Side-chain substitutions in a minibinder against a bacterial ACT domain-containing protein

The target is a bacterial ACT domain-containing protein.

Target sequence: MIKQISLFLENKKGRLAHVCRAMGEEGINIRALSIADTTDFGVLRLIVDDPQKAETQLKARGFSVTITDVVGIKVADRPGGLAEALDFLDDADVSVEYMYAFLGKCGDQAMVILRLNDTAKGLTVLTNSGIEIMEEAEAYNF

Starting binder sequence: MTQVQRLRERYRRSVRLLRYLFRSPAGSGGSPAFDRRMERMFDESDRRIDEAFDEAEEADRRARQ

This is the structural model for those sequences.
Amino acid sequence: MIKQISLFLENKKGRLAHVCRAMGEEGINIRALSIADTTDFGVLRLIVDDPQKAETQLKARGFSVTITDVVGIKVADRPGGLAEALDFLDDADVSVEYMYAFLGKCGDQAMVILRLNDTAKGLTVLTNSGIEIMEEAEAYNF
Amino acid sequence: MTQVQRLRERYRRSVRLLRYLFRSPAGSGGSPAFDRRMERMFDESDRRIDEAFDEAEEADRRARQ
């Protein structure tokens, strides 16, 4: 499973600029990102080149950081390329909590991160349905 | 380009690709009402996040000036 960094951005004001500067200073290489914003908090979700090192470095700077297990899949790089995978998951009652795309492509394929409500079941469904799963090292070196 | 600007560019590219991959192909059986609802949800999230990036870029500009 791919390790996602989640950075908790409390009190929004100035926090995003601070996080961006910290990541630049630590040399953290971002492979994919998503931003979730609720009324009270923002969450910066990242796939990076070394998730454990990034967690250590960012915690040392006082950021609220967690590691989350996520699934990466490869889909056709065309309109609706996600539809088949999402249909398989929906048919099996596996919910996608959120999703985001990697920057760039691998041949004719795009790469997408999925956070599932039931990761073990979702992986079984996707694998049995012929959906290609990203390997962990592939995500960090993308 | 600043680190904030770099992150903003990456975020925008990621969102564009995700919306592209999510789009219903021409001739799909998808509901127009569903498509409009999804588009509204993406737009609302984008607005709040764009505001956060605007604030961050302003903070960087003040620090340099």

All structures and effects on binding described here come from computation, not from experiment.

What does L17I+I49M+F53Y+D60V do to the starting binder? The combination is predicted to be severely damaging. Originally, Leu17 in the binder's first helix touches target Ala101. In its second helix, Ile49 and Phe53 meet target Ile35, Phe53 also meets Leu16, and Asp60 forms a salt bridge with target Arg21. Valine cannot keep that charge pair, but the design has no reliably modelled pose, and no single substitution can be blamed. The starting binder remains the current lead.

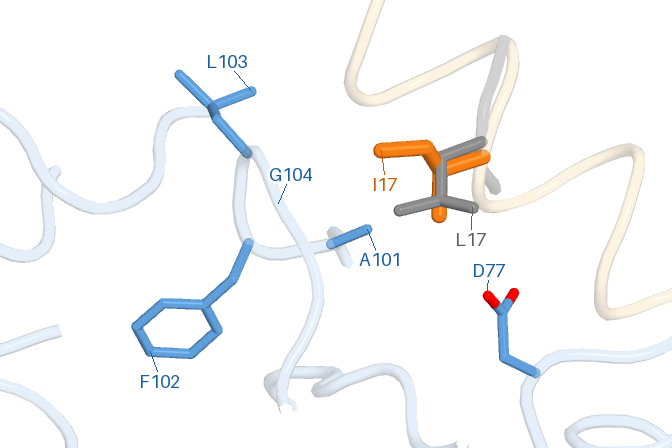
Binder substitution L17I is shown with the old side chain in gray, the new one in orange, and target residues including Ala101 and Leu103 in blue. The close-ups each come from a single predicted structure, whose polar contacts are dashed; a bond that most other predictions lack is treated as absent in the text.

How does L18V fare? It is predicted to be tolerated, with no gain, so it is not kept. Binder Leu18, in the first helix, rests against target Met99 and Tyr100. Valine keeps both and adds Ala101, suggesting that a smaller hydrophobic residue suffices in this design.

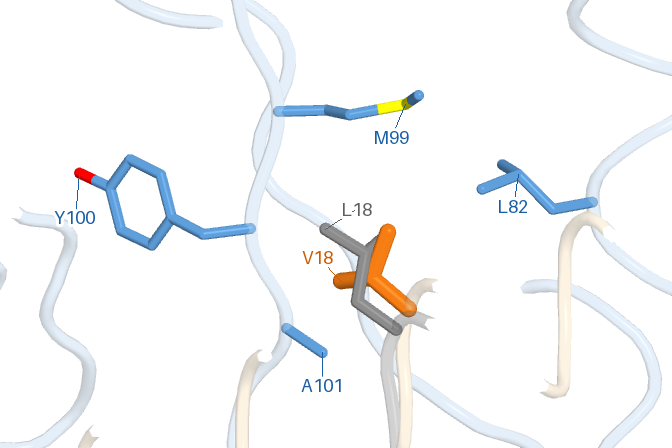
Binder substitution L18V is shown with target Leu82, Met99, Tyr100 and Ala101.

What about P25G, in the loop between the binder's helices? The predicted effect is neutral, and the current lead stands. Proline touches target Gly80, whereas glycine makes no lasting contact, so that interaction seems to contribute little.

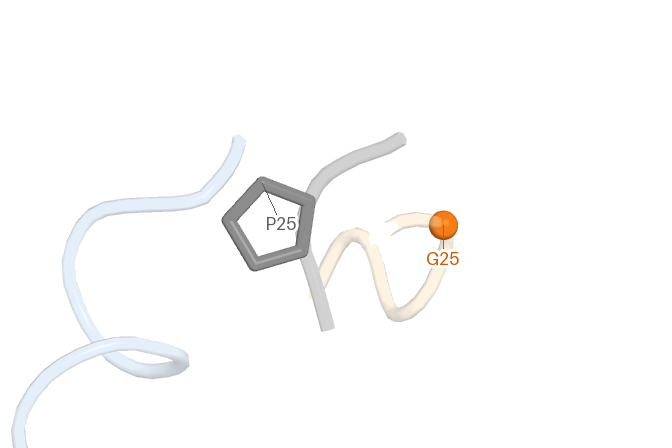
Binder substitution P25G is shown with the old binder laid onto the new pose and no target residue close enough to draw.

What happens with L21A? This substitution is predicted to be damaging and is dropped. Binder Leu21, near the end of the first helix, nestles among target Val75, Leu82 and Ala110, while its backbone hydrogen bonds to those of target Gly80, Gly81 and Leu82. The alanine design cannot be placed with confidence. Since alanine offers the same backbone groups, the likely loss is the hydrophobic bulk that seats this end of the helix.

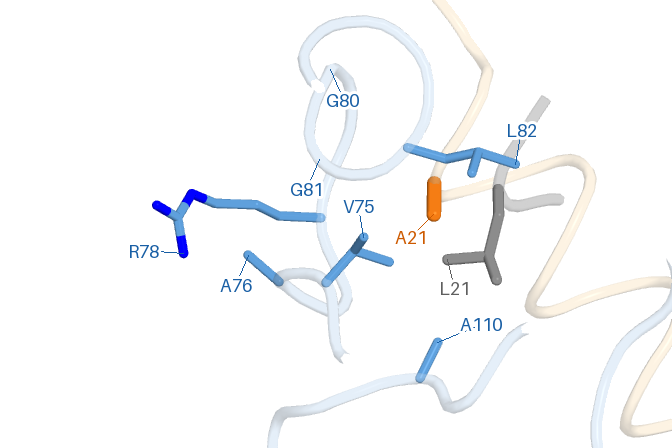
Binder substitution L21A is shown among target residues including Val75, Gly80, Leu82 and Ala110.

Does Y20R make a difference? It is predicted to be tolerated, leaving the current lead in place. Binder Tyr20, in the first helix, lies against target Arg78 and Pro79. Arginine keeps Pro79 and forms a salt bridge with target Asp77. Nearby, binder Phe22 gains target Leu82 and Met99, but binder Leu18 loses Tyr100 and binder Leu21 loses its hydrogen bond to Leu82. These changes may cancel out.

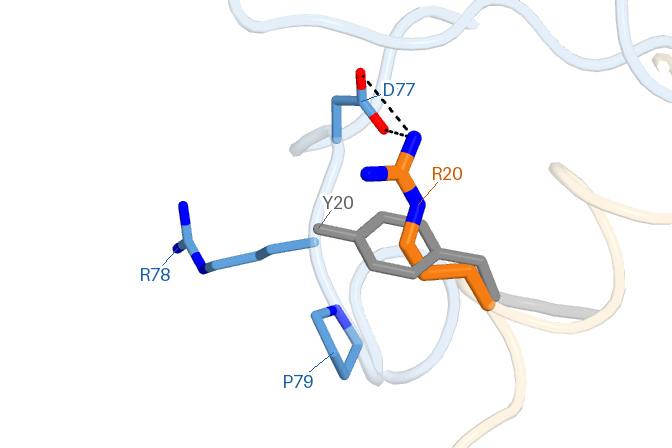
Binder substitution Y20R is shown beside target Asp77, Arg78 and Pro79.

What comes of R13M+S14A+L18V+R48F? The set is predicted to be damaging and is not carried forward. In the current lead, binder Arg13 grazes target Leu103, Ser14 hydrogen bonds to the backbone of target Ala101, and Leu18 meets target Met99 and Tyr100. Binder Arg48 pairs with target Asp37 and hydrogen bonds to the backbone of Thr38. Alanine and phenylalanine side chains cannot make those polar bonds, but without a dependable pose the cause stays open.

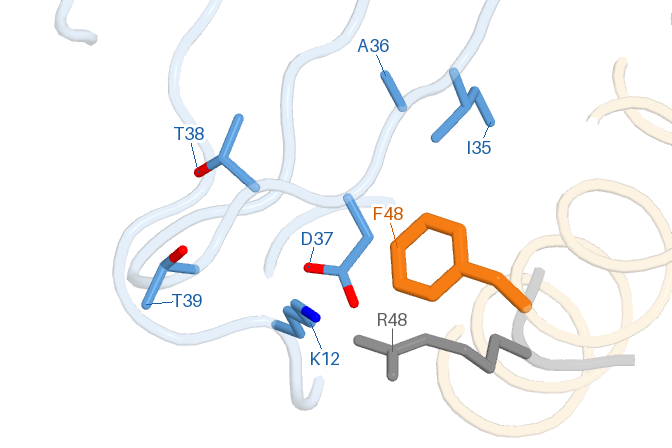
Binder substitution R48F is shown near target residues including Ala36, Asp37 and Thr38.

What does R48Q do alone? It is predicted to be advantageous, and this design becomes the current lead. In the second helix, glutamine gives up arginine's salt bridge and hydrogen bond and rests against target Ala36 and Asp37. Binder Ile49 loses target Ile35, while binder Tyr11 gains target Ser34 and a hydrogen bond to the Ile35 backbone, and binder Leu7 reaches target Ile30. A shorter, neutral residue may let the first helix settle better along the target's strand.

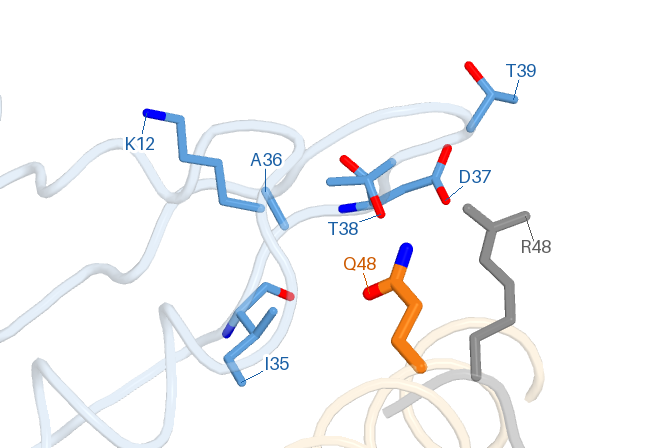
Binder substitution R48Q is shown near target residues including Ile35, Ala36 and Asp37.

How does L18V fare with binder Gln48 in place? Here it is predicted to be damaging, so leucine stays. In the current lead, binder Leu18 reaches target Val112 as well as Met99, Tyr100 and Ala101, and valine keeps all but Val112. Leucine lacks that contact in the starting binder, which may explain why the same substitution is harmless there. A substitution's effect can depend on the rest of the design.

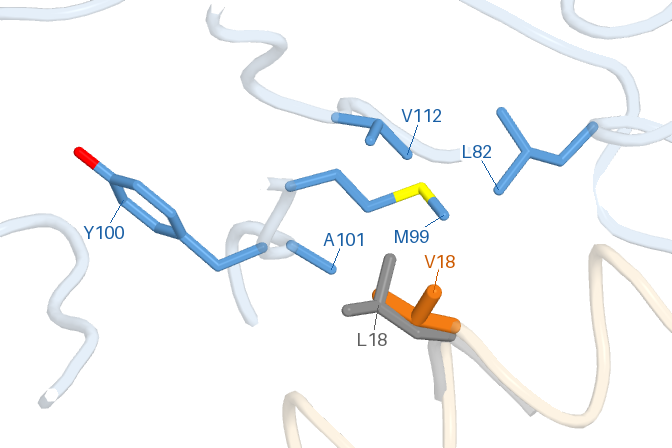
Binder substitution L18V is shown with target residues including Met99, Ala101 and Val112.

What is the effect of A59F? It is predicted to be tolerated without benefit and is left behind. Binder Ala59, late in the second helix, only brushes target Gly14 and Ala17. Phenylalanine contacts target Lys13, Gly14 and His18, while binder Glu55 loses Lys13. Covering more of the target does not necessarily improve predicted binding.

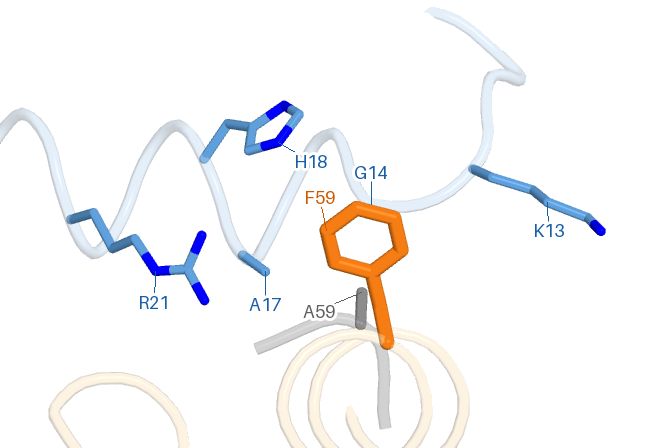
Binder substitution A59F is shown with target residues including Lys13, Gly14 and His18.

What about R10M? This substitution is predicted to be strongly advantageous and joins the current lead. Binder Arg10, in the first helix, touches target Ile30 and Leu103 and hydrogen bonds to the Ile30 backbone. Methionine instead lies against target Leu33 and Leu103, and elsewhere binder Gln48 loses target Asp37. A flexible, uncharged side chain probably suits these hydrophobic neighbours because it avoids the cost of pulling a charge out of water.

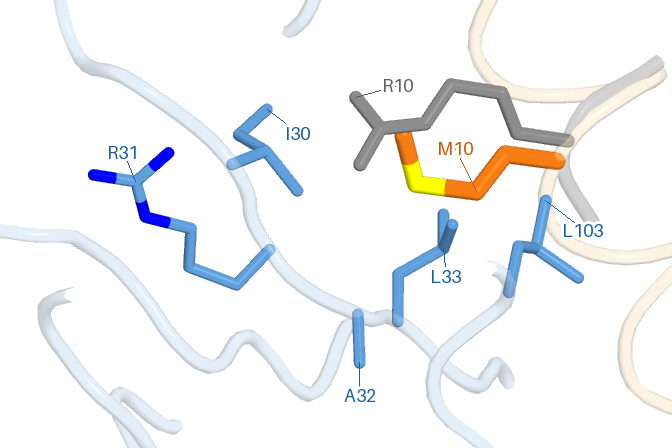
Binder substitution R10M is shown with target residues including Ile30, Leu33 and Leu103.

Does Y20F change anything? Its predicted effect is neutral, and tyrosine is retained. Both rings lie against target Arg78 and Pro79, so the tyrosine hydroxyl appears dispensable.

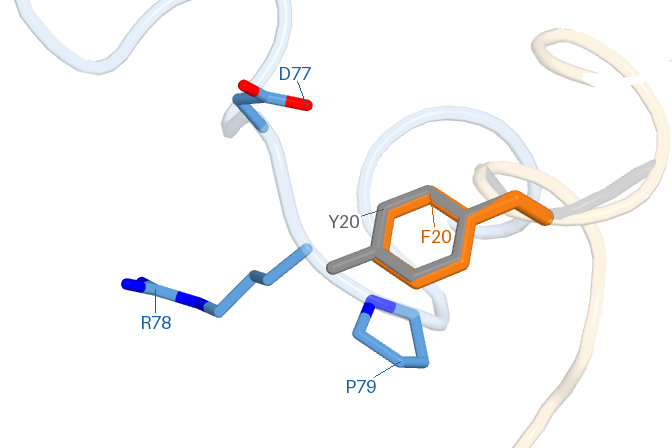
Binder substitution Y20F is shown beside target Asp77, Arg78 and Pro79.

How does Q3N+S31K+R37N+M41R compare with the current lead? It is predicted to be severely damaging and is discarded. Binder Asn3 keeps glutamine's contact with target Cys20 and adds a hydrogen bond to its backbone. In the binder's loop, Lys31 trades serine's faint contact with target Asp90 for a salt bridge to Asp87. The second helix, however, loses both the salt bridge from Arg37 to target Asp90 and the contact of Met41 with target Met99. Those losses may outweigh the new polar bonds, although no substitution here is tested alone.

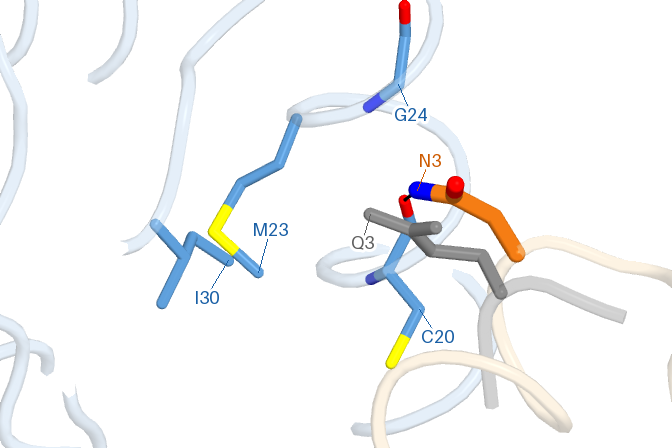
Binder substitution Q3N is shown with target Cys20, Met23, Gly24 and Ile30.

What happens with R23K? The swap is predicted to be tolerated, and the current lead is unchanged. With either residue, this binder loop position hydrogen bonds to target Gly80 backbone to backbone, which plausibly makes the choice of side chain unimportant.

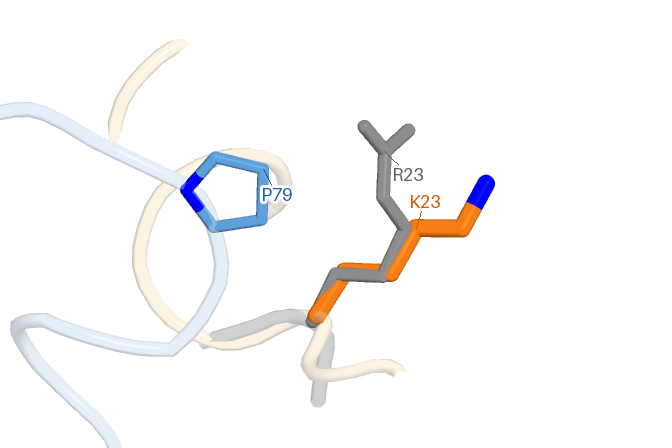
Binder substitution R23K is shown beside target Pro79.

What does Y11A do? It is predicted to be advantageous and is carried forward. Binder Tyr11, in the first helix, covers target Leu33, Ser34 and Ile35 and hydrogen bonds to the Ile35 backbone, whereas alanine only skims Leu33. With the ring gone, Ile49, Ala52 and Phe53 of the binder's second helix all gain contact with target Ile35. Despite its own interactions, tyrosine may be holding that helix away.

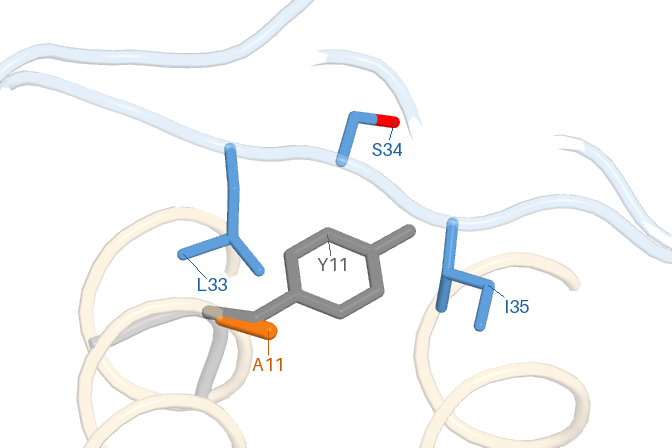
Binder substitution Y11A is shown with target Leu33, Ser34 and Ile35.

What comes of L7M+R13G+S24R+S45M? Together they are predicted to be advantageous, and all enter the current lead. Binder Met7, in the first helix, keeps leucine's contacts with target Cys20 and Ile30 and extends to Met23, Leu33 and Leu44. In the binder's loop, Ser24 hardly reaches target Gly80, while Arg24 meets target Ala83 and forms a salt bridge with Asp87. Binder Gly13 loses most of arginine's contact with target Leu103, and binder Met45 grazes target Met99 where serine has no steady partner. Fuller hydrophobic packing and the new charge pair are plausible contributors, but the credit belongs to the set.

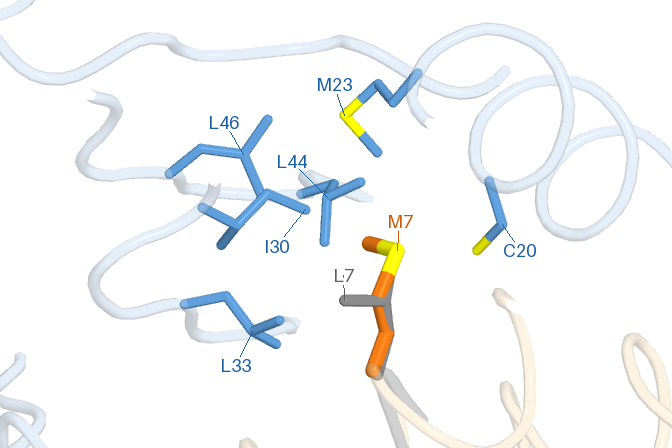
Binder substitution L7M is shown among target residues including Cys20, Met23, Ile30, Leu33 and Leu44.

How does R24K fare? It is predicted to be tolerated with no advantage, so arginine stays. Lysine preserves the contact with target Ala83 and the salt bridge to Asp87, although binder Asp35 now sits near that like-charged residue. Either positive side chain seems to serve.

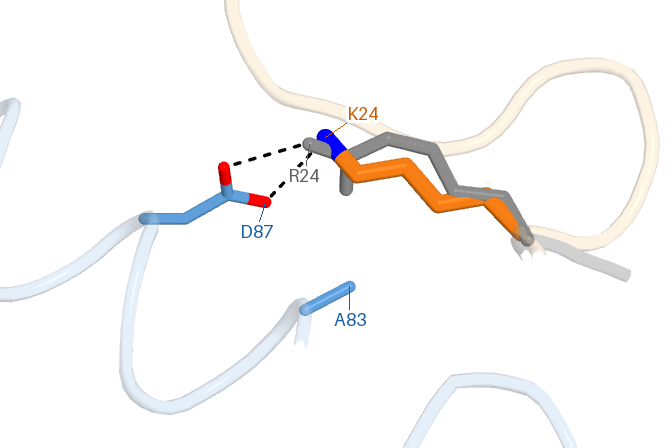
Binder substitution R24K is shown with target Ala83 and Asp87.

What is the effect of I49A? The prediction is neutral, and isoleucine is kept. Alanine gives up most of binder Ile49's contact with target Ile35. Earlier in the same helix, binder Met38 and Met41 gain target Leu86 and Met99 respectively, which may compensate.

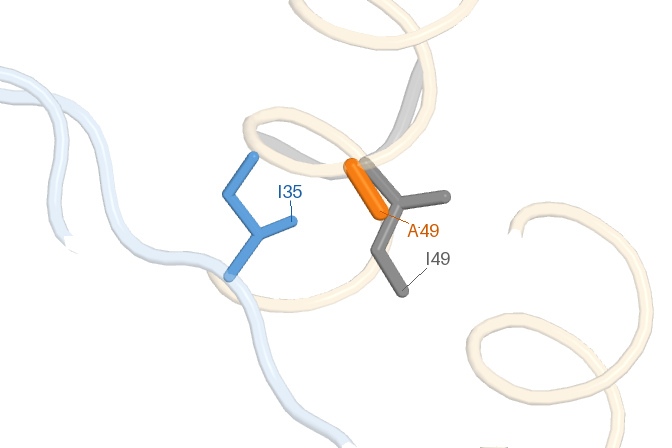
Binder substitution I49A is shown beside target Ile35.

Does E55A make a difference? It is predicted to be tolerated and does not displace the current lead. Binder Glu55, in the second helix, touches target Lys13 and hydrogen bonds to the backbone of Gly14, while alanine has no stable partner. The contacts do not explain why this loss costs so little.

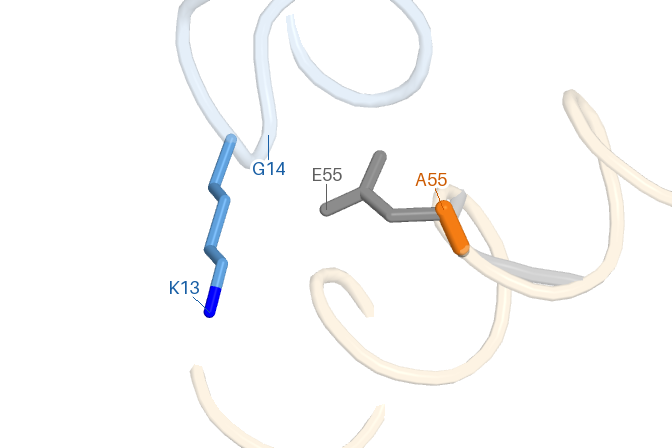
Binder substitution E55A is shown with target Lys13 and Gly14.

The best design overall carries L7M+R10M+Y11A+R13G+S24R+S45M+R48Q. It is predicted to bind far better than the starting binder, and its interface is modelled with confidence.

Its sequence: MTQVQRMREMARGSVRLLRYLFRRPAGSGGSPAFDRRMERMFDEMDRQIDEAFDEAEEADRRARQ

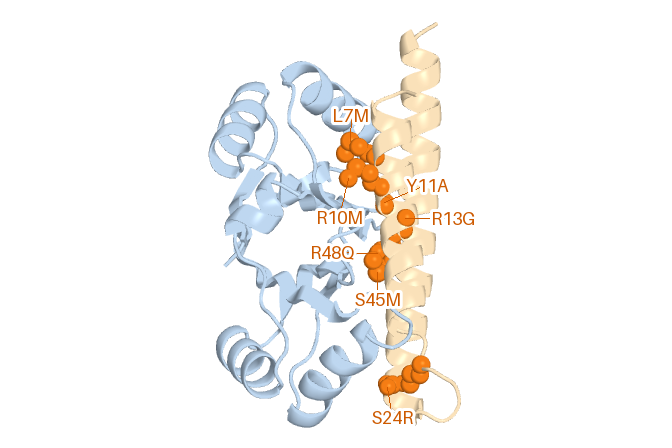
The whole final complex is shown with the target in pale blue, the binder in pale orange, and side chains that differ from the start as orange spheres.

Against this target, the predictions favor a first helix that presents hydrophobic side chains to two patches. Flexible binder Met7 and Met10 cover the region around target Ile30 and Leu33, with Met10 having the clearest individual support. Binder Leu18 and Leu21 reach the region around target Leu82, Ala110 and Val112, and Leu21 also ties its backbone to the target's Gly80 to Leu82 segment. A small residue at binder position 11 appears to let the second helix close onto target Ile35, and neutral glutamine is preferred to arginine at position 48.

The favored design also places positive residues at binder positions 24 and 37, opposite target Asp87 and Asp90, pairs binder Asp60 with target Arg21, and bonds binder Ser14 to the backbone of target Ala101, though none of these interactions is isolated as a cause. Binder positions 20, 23, 25, 49, 55 and 59 accept the single substitutions tried. The predictions argue against shortening binder Leu18 or Leu21, restoring arginine at position 10 or tyrosine at position 11, and making combined changes that strip away salt bridges and hydrophobic contacts together.